The patch of target that this binder covers is mostly helix, with acidic side chains set among aromatic and basic ones and a tight turn close by. It belongs to the organic hydroperoxide resistance transcriptional regulator from Rhodobacterales, and the chain shown may be one domain of that protein. Proteins of this family typically switch genes on in response to oxidative stress.

The binder is a nanobody, a single antibody domain that grips its target mainly with three loops, CDR1, CDR2 and CDR3. Structures and effects alike were computed from models and interface scores; nothing here was measured, and whether any of these designs really binds is unknown.

Target sequence: MTQAPDPSAPLPGAAATEPDAPLAATEALLCFNLYAASHAFIRLYAPYLERLSLTYPQFLVLLLLHEKDGQGVGEIGRALSMETNTLSPLLKRMQGAGLLDRVRSQADERRVEIRLTEVGRTRATEAAEVPGCIARDGGMTEERYHQSLATLRALRREIAETEARAQSRVEGDQR

Starting binder sequence: QVQLQESGGGLVQPGGSLRLSCAASGTISRFYAMGWYRQAPGKERELVASISASGNTHYAESVEGRFTISRDNVKNTLYLQMNSLKPEDTAMYYCRDMLFDSWGQGTQVTVSS

The predicted pose of the binder on its target:
Amino acid sequence: MTQAPDPSAPLPGAAATEPDAPLAATEALLCFNLYAASHAFIRLYAPYLERLSLTYPQFLVLLLLHEKDGQGVGEIGRALSMETNTLSPLLKRMQGAGLLDRVRSQADERRVEIRLTEVGRTRATEAAEVPGCIARDGGMTEERYHQSLATLRALRREIAETEARAQSRVEGDQR
Amino acid sequence: QVQLQESGGGLVQPGGSLRLSCAASGTISRFYAMGWYRQAPGKERELVASISASGNTHYAESVEGRFTISRDNVKNTLYLQMNSLKPEDTAMYYCRDMLFDSWGQGTQVTVSS
Repeated sequence: MTQAPDPSAPLPGAAATEPDAPLAATEALLCFNLYAASHAFIRLYAPYLERLSLTYPQFLVLLLLHEKDGQGVGEIGRALSMETNTLSPLLKRMQGAGLLDRVRSQADERRVEIRLTEVGRTRATEAAEVPGCIARDGGMTEERYHQSLATLRALRREIAETEARAQSRVEGDQR
Repeated sequence: QVQLQESGGGLVQPGGSLRLSCAASGTISRFYAMGWYRQAPGKERELVASISASGNTHYAESVEGRFTISRDNVKNTLYLQMNSLKPEDTAMYYCRDMLFDSWGQGTQVTVSS
């Protein structure tokens, strides 16, 4: 039985799912959507990281060292976009938890390398499995993952270039 | 989607050797960790060995010194060299892409007693 369309009724289906205007001004802002998406993504990790007794930043440090152990504090900070004053207390807490040590480089005694302990190596291996659990639960395809990653990496480059230009102007003005 | 296909399993005497291979189709797999897992009858699947994209390895205590994980990022292939095999190593062996949680179909390793 087919029903004739009511000329005053809204179109079925798709129109009910597309709002005509943002519900809030922040929904139009790229900065807010990045903020909200980042926090939502990190919350997805929370149950897995709680079982490992890790915070999200500690998890990221373990992933870096799992990929390549013996990195300097500067290398880790650049990889995580963290300033030294944020990263150093984080590393001290992880050292206190027995996950890593600070080791003076044999090649350069001024360089301090961050190395996993045996407990830390095991924890880092466990941490390396966590992204797969999120992907399994979330159902994101490899293609969608690549597209999203490429977009985010390009945006991060653009923001970093903008920051560098702004800093150069500030330093130039202070001379 | 990442596609994984294991090969190289079989029947072997205790003390023998096998080399497992896993061909991976996804490009991002070569930039993240991969692993070999095994499941014996009536037991849970367990990690045997893992390897990072740059070659850092981790082994279960039960296989350390006997098994060697390696990868060829040009061929996008993961390997497990298994030496000094024991009856306790009898299991279905699975390759895993840890970023997308993709698994192969498995290859049977049977160490006869």

Residues are numbered straight along each chain, so the binder's numbers may differ from standard antibody schemes.

In the starting model, CDR1 and the tip of CDR3 reached the target's E142, Y145 and H146. CDR2 sat over H66 and E67, with a cluster of hydrogen bonds to E67. The rest of CDR3 ran along the stretch from E129 to R136, where the binder's R96 formed a salt bridge with E129 and its D101 formed one with R136. Each variant below changed the running best, which at first was this starting design.

## F100Y and D101I

Both mutations fell in CDR3. The binder's F100 lay against the target's E142 and Y145, while its neighbour D101 rested on G132 and R136 and held the salt bridge to R136. F100Y adds a hydroxyl to the ring; D101I swaps a negative charge for a branched, greasy side chain.

Predicted binding was far weaker, and the starting design remained the running best. The model could not place this variant reliably, so its new contacts can't be read. Losing the acid opposite R136 may have contributed, but the two mutations were never separated.

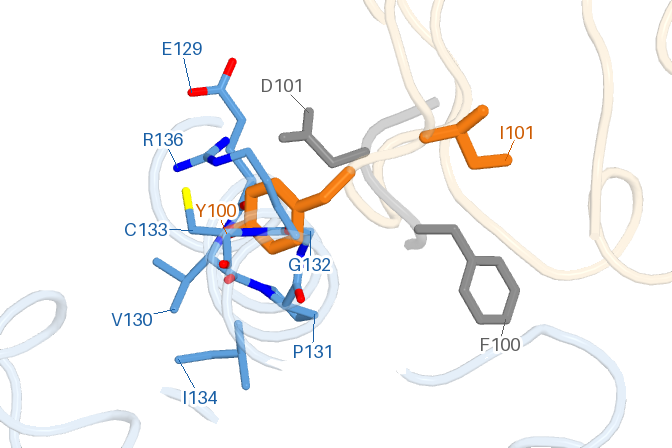
Close-up of F100Y and D101I laid onto the earlier design's pose, with the old side chains in gray, the new ones in orange and target residues including G132 and R136 in blue. Each close-up shows one of several predicted models, with close polar atoms joined by dashes; the description keeps to bonds found in a majority of the models.

## F31Y and D101G

Position 101 changed again, this time to glycine, which has no side chain. D101 still had its salt bridge to the target's R136 at this point. The partner mutation, F31Y, was in CDR1, where F31 made no lasting contact with the target.

This variant was predicted to bind better, and it became the running best. Y31 still had no steady contact, and G101 only grazed G132 and R136. Elsewhere, the binder's Y37 now lay against E129, while R96 lost its salt bridge to that same residue. The contacts don't explain the gain: two salt bridges disappeared and little replaced them. Nor can the credit be assigned to either mutation.

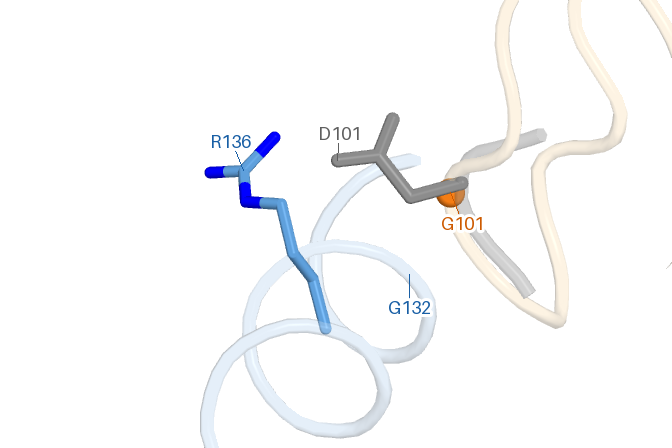
Close-up of D101G beside the target's G132 and R136.

## S50I and L99D

S50, in CDR2, made only light contact with the target's H66 and T125. L99, in CDR3, lay against Y145, and its backbone was hydrogen-bonded to the backbone of G132. S50I replaced a small polar residue with a greasy one, and L99D did the reverse, putting a charge where a greasy side chain had been.

The pair was expected to reduce affinity sharply, so the running best stood. No trustworthy pose came out of the modelling. A charged aspartate is a poor substitute for leucine against the ring of Y145, which may be part of the story, though S50I could also have done harm.

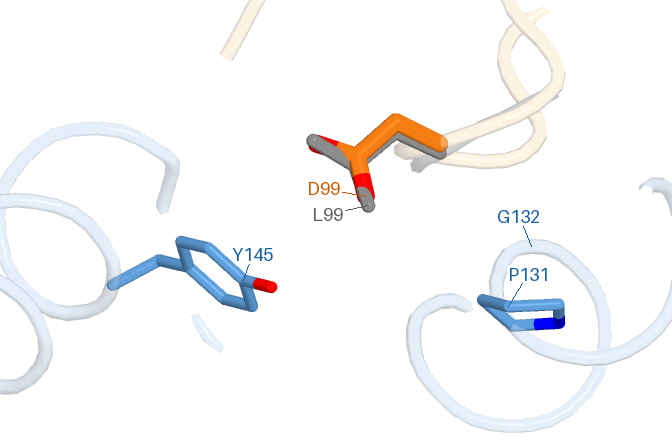
Close-up of L99D laid onto the earlier design's pose, near the target's P131, G132 and Y145.

## M98F

M98 sat in the middle of CDR3. Its side chain lay against the target's E129, and its backbone shared a hydrogen bond with the backbone of G132. The mutation M98F exchanged a flexible, greasy chain for a rigid aromatic ring.

Predicted affinity increased, and M98F was carried forward into a new running best. The backbone bond to G132 survived, and F98 now covered A128 as well as E129. The salt bridge between the binder's R96 and E129 also returned, while Y37 no longer lay against E129. The likely reason is the broader greasy surface of the ring; because this mutation was made alone, the gain belongs to it.

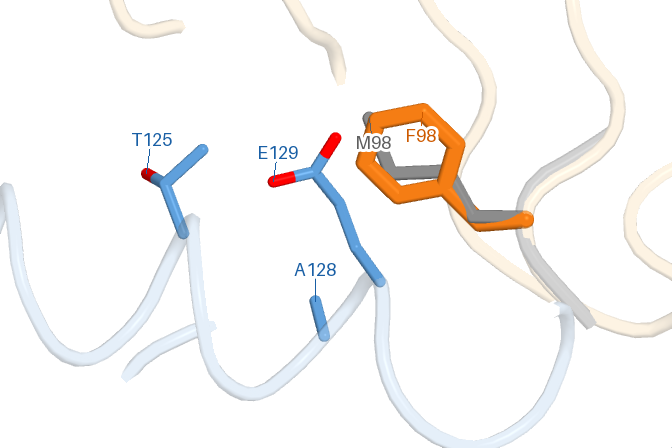
Close-up of M98F over the target's T125, A128 and E129.

## Y32N

In CDR1, the side chain of Y32 was hydrogen-bonded to the backbone of the target's A128. Y32N kept a polar group but removed the aromatic ring and much of the length.

Predicted binding was much weaker, and the running best was unchanged. The model gave no dependable position for N32. Asparagine can form hydrogen bonds too, so the loss probably reflects its smaller size and missing ring rather than a lack of polarity.

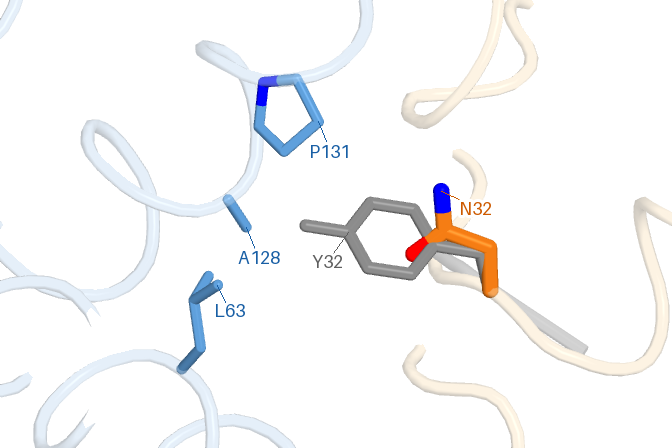
Close-up of Y32N near the target's L63, A128 and P131.

## F98M and G101D

This variant returned two CDR3 positions to their starting residues. F98 was lying against the target's A128 and E129, with its backbone bonded to G132; G101 made only slight contact with G132.

The double change was expected to reduce affinity by a wide margin, so F98 and G101 both stayed. Again the pose was too uncertain to read. The result agrees with the gain seen when M98F was made alone, but how much of the drop came from restoring D101 remains open.

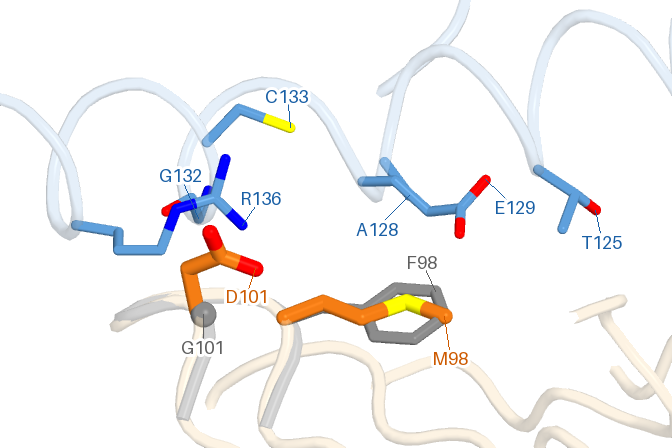
Close-up of F98M and G101D laid onto the earlier design's pose, near target residues including A128, E129, G132 and R136.

## S54G

S54 was the most heavily bonded residue in CDR2, and all of its bonds went to the target's E67. Its backbone formed one; its side chain formed two more, one to E67's backbone and one to its side chain. S54G removed the side chain and left the backbone.

There was no clear change in predicted affinity, and the running best kept its serine. The backbone bond to E67 remained. The binder's Y32 also came to rest against P131, while R96 lost its salt bridge to E129. Apparently the two side-chain bonds from S54 added little here, or their loss was offset elsewhere.

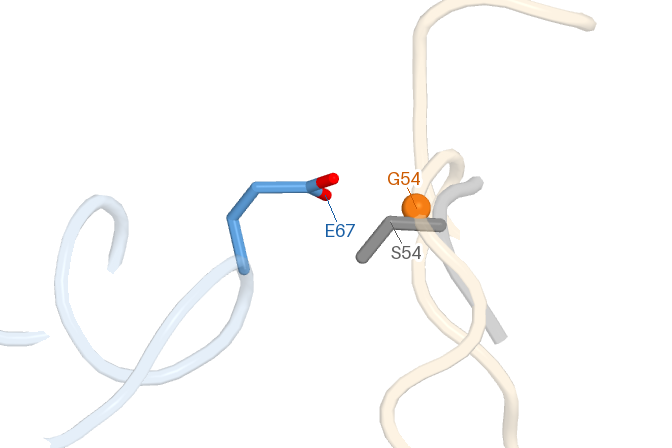
Close-up of S54G beside the target's E67.

## S52G

Two positions earlier in CDR2, S52 lay against the same target residue, E67. S52G took away that small side chain as well as its contact surface.

Here predicted binding was weaker, and serine stayed at position 52. G52 made only a faint contact with E67. As in the previous variant, Y32 moved against P131 and the salt bridge from R96 to E129 was lost. Since those side effects were the same, the missing contact between S52 and E67 is the more likely reason for the drop.

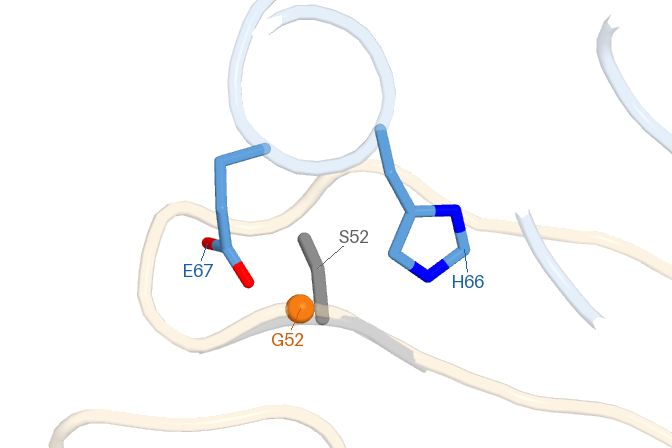
Close-up of S52G beside the target's H66 and E67.

## S54P

Position 54 came up again, still carrying a serine with its three hydrogen bonds to the target's E67. S54P brings in a rigid ring, and proline's backbone nitrogen has no hydrogen to share.

Predicted affinity decreased, and the running best was retained. P54 lay against E67, but all three hydrogen bonds had gone, along with the salt bridge between R96 and E129. Glycine had kept the backbone bond at this position and proline could not, which may be what separates the two results.

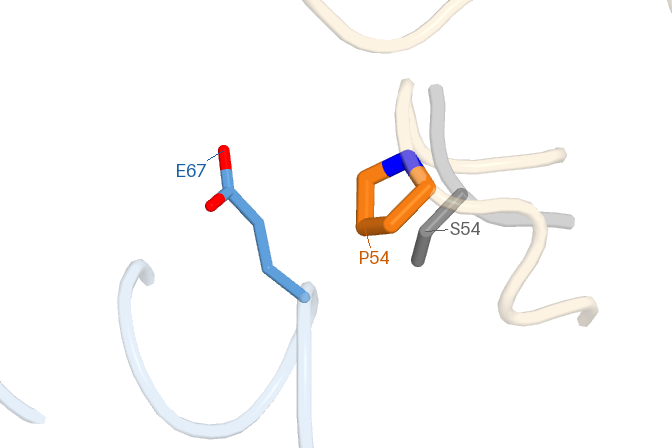
Close-up of S54P beside the target's E67.

## Y32K

Y32 was still hydrogen-bonded through its side chain to the backbone of the target's A128. Y32K put a long, flexible, positively charged chain in place of the ring.

The variant was predicted to bind far less well, leaving Y32 in the running best. No reliable pose was available. Lysine has length that asparagine lacked, yet it fared badly too; what both substitutes lack is the aromatic ring, a plausible common cause.

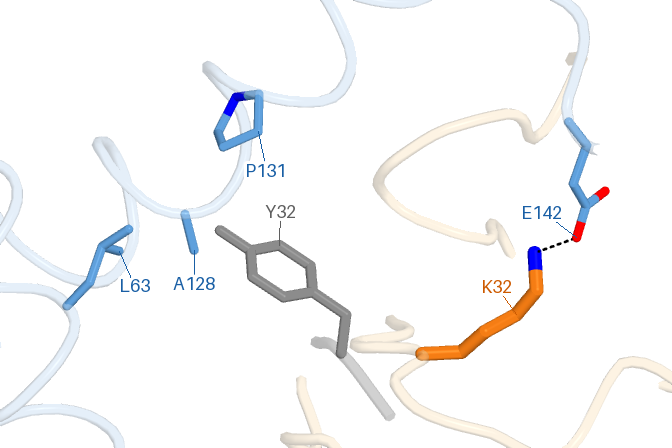
Close-up of Y32K near the target's L63, A128, P131 and E142.

## T27Y

At the start of CDR1, T27 held the target's E142 with a hydrogen bond from its backbone. T27Y left the backbone chemistry alone but added a large aromatic side chain.

Predicted binding was weaker, so threonine remained. The bond to E142 was gone, and Y27 found no lasting contact of its own. The extra bulk may have pushed this part of the loop away from E142.

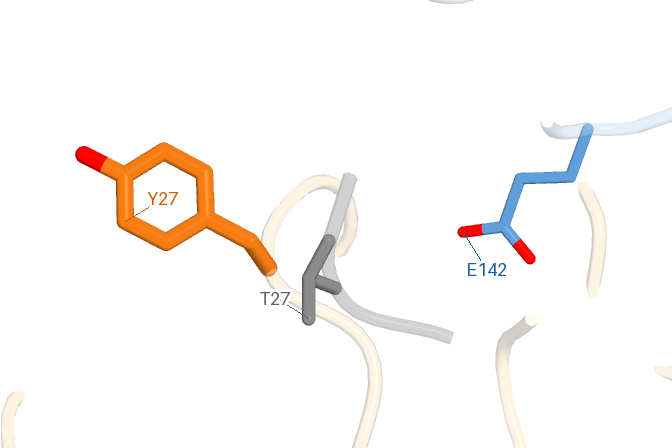
Close-up of T27Y near the target's E142.

## S54R and F98L

One mutation fell in CDR2 and the other in CDR3. S54 had its three hydrogen bonds to the target's E67, and F98 covered A128 and E129 while its backbone bonded to G132. S54R introduced a long, positively charged side chain; F98L kept the greasy character but gave up the ring.

Together they were expected to reduce affinity greatly, and neither was adopted. The predicted pose was not dependable. Leucine offers less flat surface than phenylalanine, which may have hurt, but arginine's share of the loss can't be told apart from it.

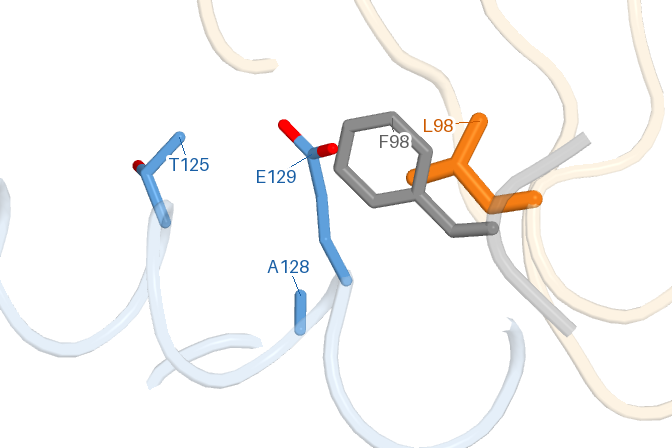
Close-up of F98L near the target's T125, A128 and E129.

## S52H and F100T

S52 lay against the target's E67, and F100 against E142 and Y145. S52H enlarged the first side chain, while F100T cut the second from an aromatic ring to a small polar group.

Predicted binding was far weaker, and the running best did not change. H52 still lay against E67, but T100 lost E142 and Y145 and only brushed G132, A135 and R136. There were gains: Y31 bonded to H146, Y32 met P131, and S54 lay against E67. Against these, S54 lost its backbone bond to E67 and its side-chain bond to E67's backbone, and H58 left T125. The lost ring at position 100 is a likely contributor, though the mutations came as a pair.

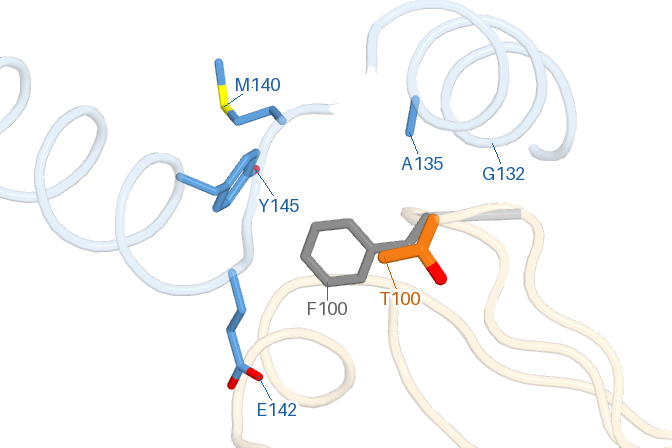
Close-up of F100T near target residues including G132, A135, E142 and Y145.

## F100Q

This time position 100 changed alone. F100 rested on the target's E142 and Y145, and F100Q replaced its ring with a flexible, polar, uncharged chain.

Predicted affinity fell steeply, so F100 stayed in place. The model did not settle on a credible pose. With no second mutation to share the blame, the result points to the loss of the greasy aromatic surface facing Y145.

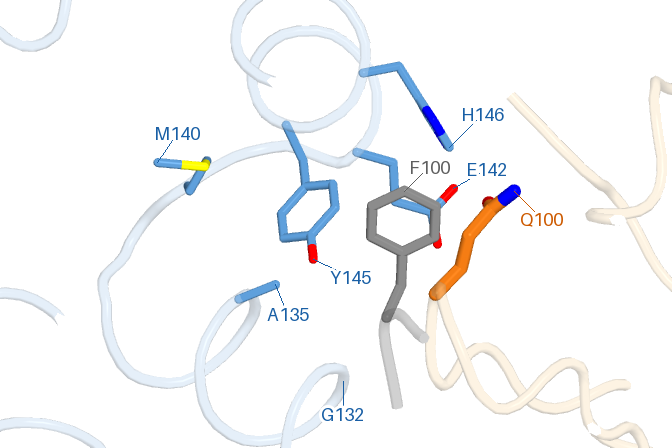
Close-up of F100Q near target residues including E142, Y145 and H146.

## T27Y and S54K

T27Y returned, now joined by S54K. The old residues were the threonine whose backbone bonded to the target's E142 and the serine with three hydrogen bonds to E67. Lysine is long and positively charged, opposite in charge to E67.

The combination was predicted to bind much more weakly, and both original residues stayed. Y27 only skimmed E142. K54 lay against E67, but no salt bridge formed and the serine's bonds were lost; H58 gained contact with R121. T27Y alone had brought a smaller drop, so lysine probably added to the damage.

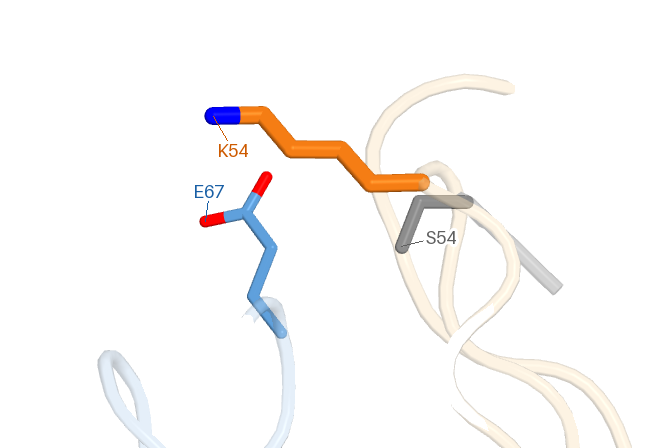
Close-up of S54K beside the target's E67.

## S50E

S50 had only light contact with the target's H66 and T125. S50E gave this CDR2 position a longer side chain with a negative charge.

A large drop in affinity was predicted, and serine remained. On its own account E50 looked well connected: it bonded to H66 and T125 and lay against H66. However, S54 lost its side-chain bond to E67's backbone, N56 lost its bond to H66's backbone, and H58 traded T125 for R121. Those losses nearby may have outweighed what glutamate gained.

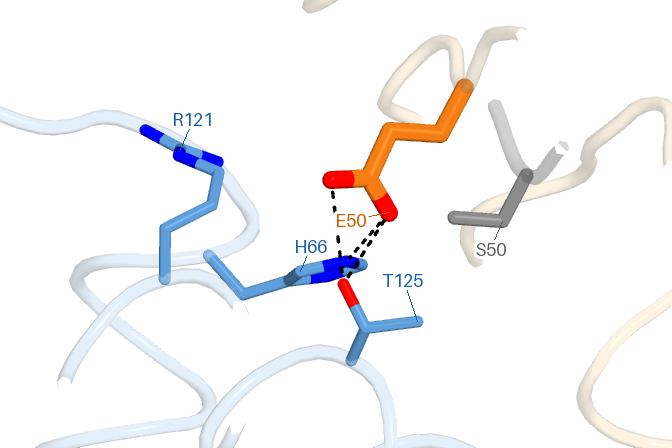
Close-up of S50E near the target's H66, R121 and T125.

## A53H and F98K

A53 made slight contact with the target's E67, while F98 covered A128 and E129 and bonded through its backbone to G132. A53H added a bulky polar ring in CDR2, and F98K put a positive charge in the centre of CDR3, close to the acidic E129.

Predicted binding was far weaker, and the running best held. K98 did form a salt bridge with E129, but its contact with A128 and its bond to G132 were lost, and H53 had no steady contact. The whole binder also shifted, with some contacts gained and others given up. One new salt bridge seems not to have made up for the lost aromatic surface, though A53H may have played a part.

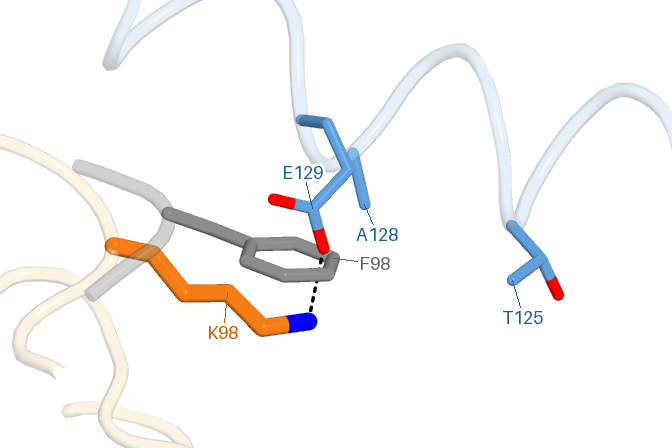
Close-up of F98K near the target's T125, A128 and E129.

## S50N and A53S

Both mutations were in CDR2. S50 barely reached the target's H66 and T125, and A53 had only a slight contact with E67. S50N supplied a longer, polar, uncharged side chain, and A53S added a small hydroxyl.

Predicted affinity increased, and both mutations entered the running best. N50 now bonded to H66 and T125, and S53 bonded to E67. H58 moved from T125 to R121, but the bonds from S54 and N56 stayed in place, unlike with glutamate at position 50. The added hydrogen bonds are a reasonable explanation, shared between two mutations that were not tested apart.

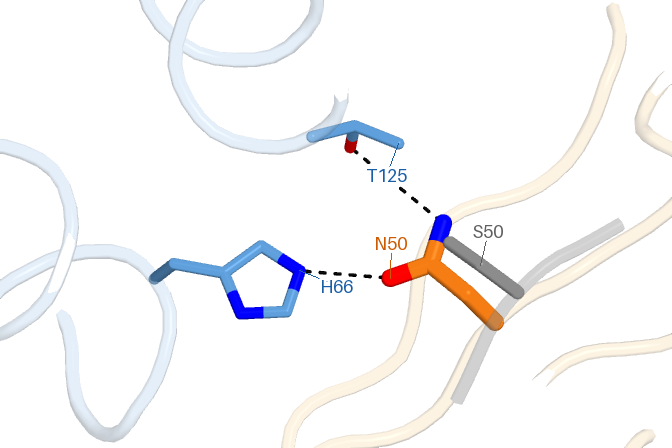
Close-up of S50N near the target's H66 and T125.

This last variant was the best design overall, predicted to bind far more strongly than the starting one, with a confidently modelled interface. It differs from the start by F31Y, S50N, A53S, M98F and D101G.

Final binder sequence: QVQLQESGGGLVQPGGSLRLSCAASGTISRYYAMGWYRQAPGKERELVANISSSGNTHYAESVEGRFTISRDNVKNTLYLQMNSLKPEDTAMYYCRDFLFGSWGQGTQVTVSS

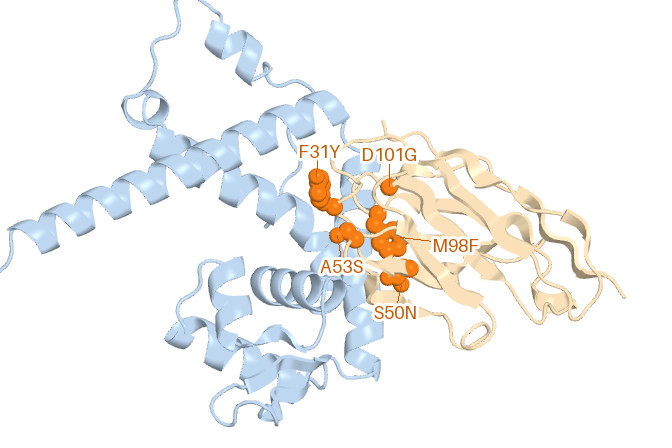
The whole final complex, with the target in pale blue, the binder in pale orange and the side chains that differ from the start shown as orange spheres.

## What this target wants from a binder

The predictions favor an aromatic, greasy centre in CDR3. Phenylalanine at position 98 covers the target's A128 and E129, and it beat methionine in a direct swap; leucine and lysine also fared badly there, though each came with another mutation. Phenylalanine at 100 suits the surface by E142 and Y145, where glutamine alone was very costly. Leucine at 99 faces Y145, and aspartate looks like a poor replacement, with the doubt that S50I came with it. Glycine at 101 belongs to the best design, but its own effect was never isolated.

In CDR1, the predictions favor tyrosine at 32, where neither asparagine nor lysine would do, and threonine rather than tyrosine at 27.

CDR2 calls for small or medium polar, uncharged side chains around H66, E67 and T125. Serine at 52 is better than glycine. Position 54 accepts serine or glycine but not proline, and long positive chains there did badly in combination with other mutations. Asparagine at 50 and serine at 53 worked as a pair, while glutamate at 50 is best avoided.

Finally, a new contact is not a gain in itself. Glutamate at 50 and lysine at 98 both made bonds in variants that lost heavily overall, and the salt bridge from R96 to E129 came and went without tracking the outcome. The predictions favor keeping the aromatic contacts and the CDR2 bonding network intact before adding charge.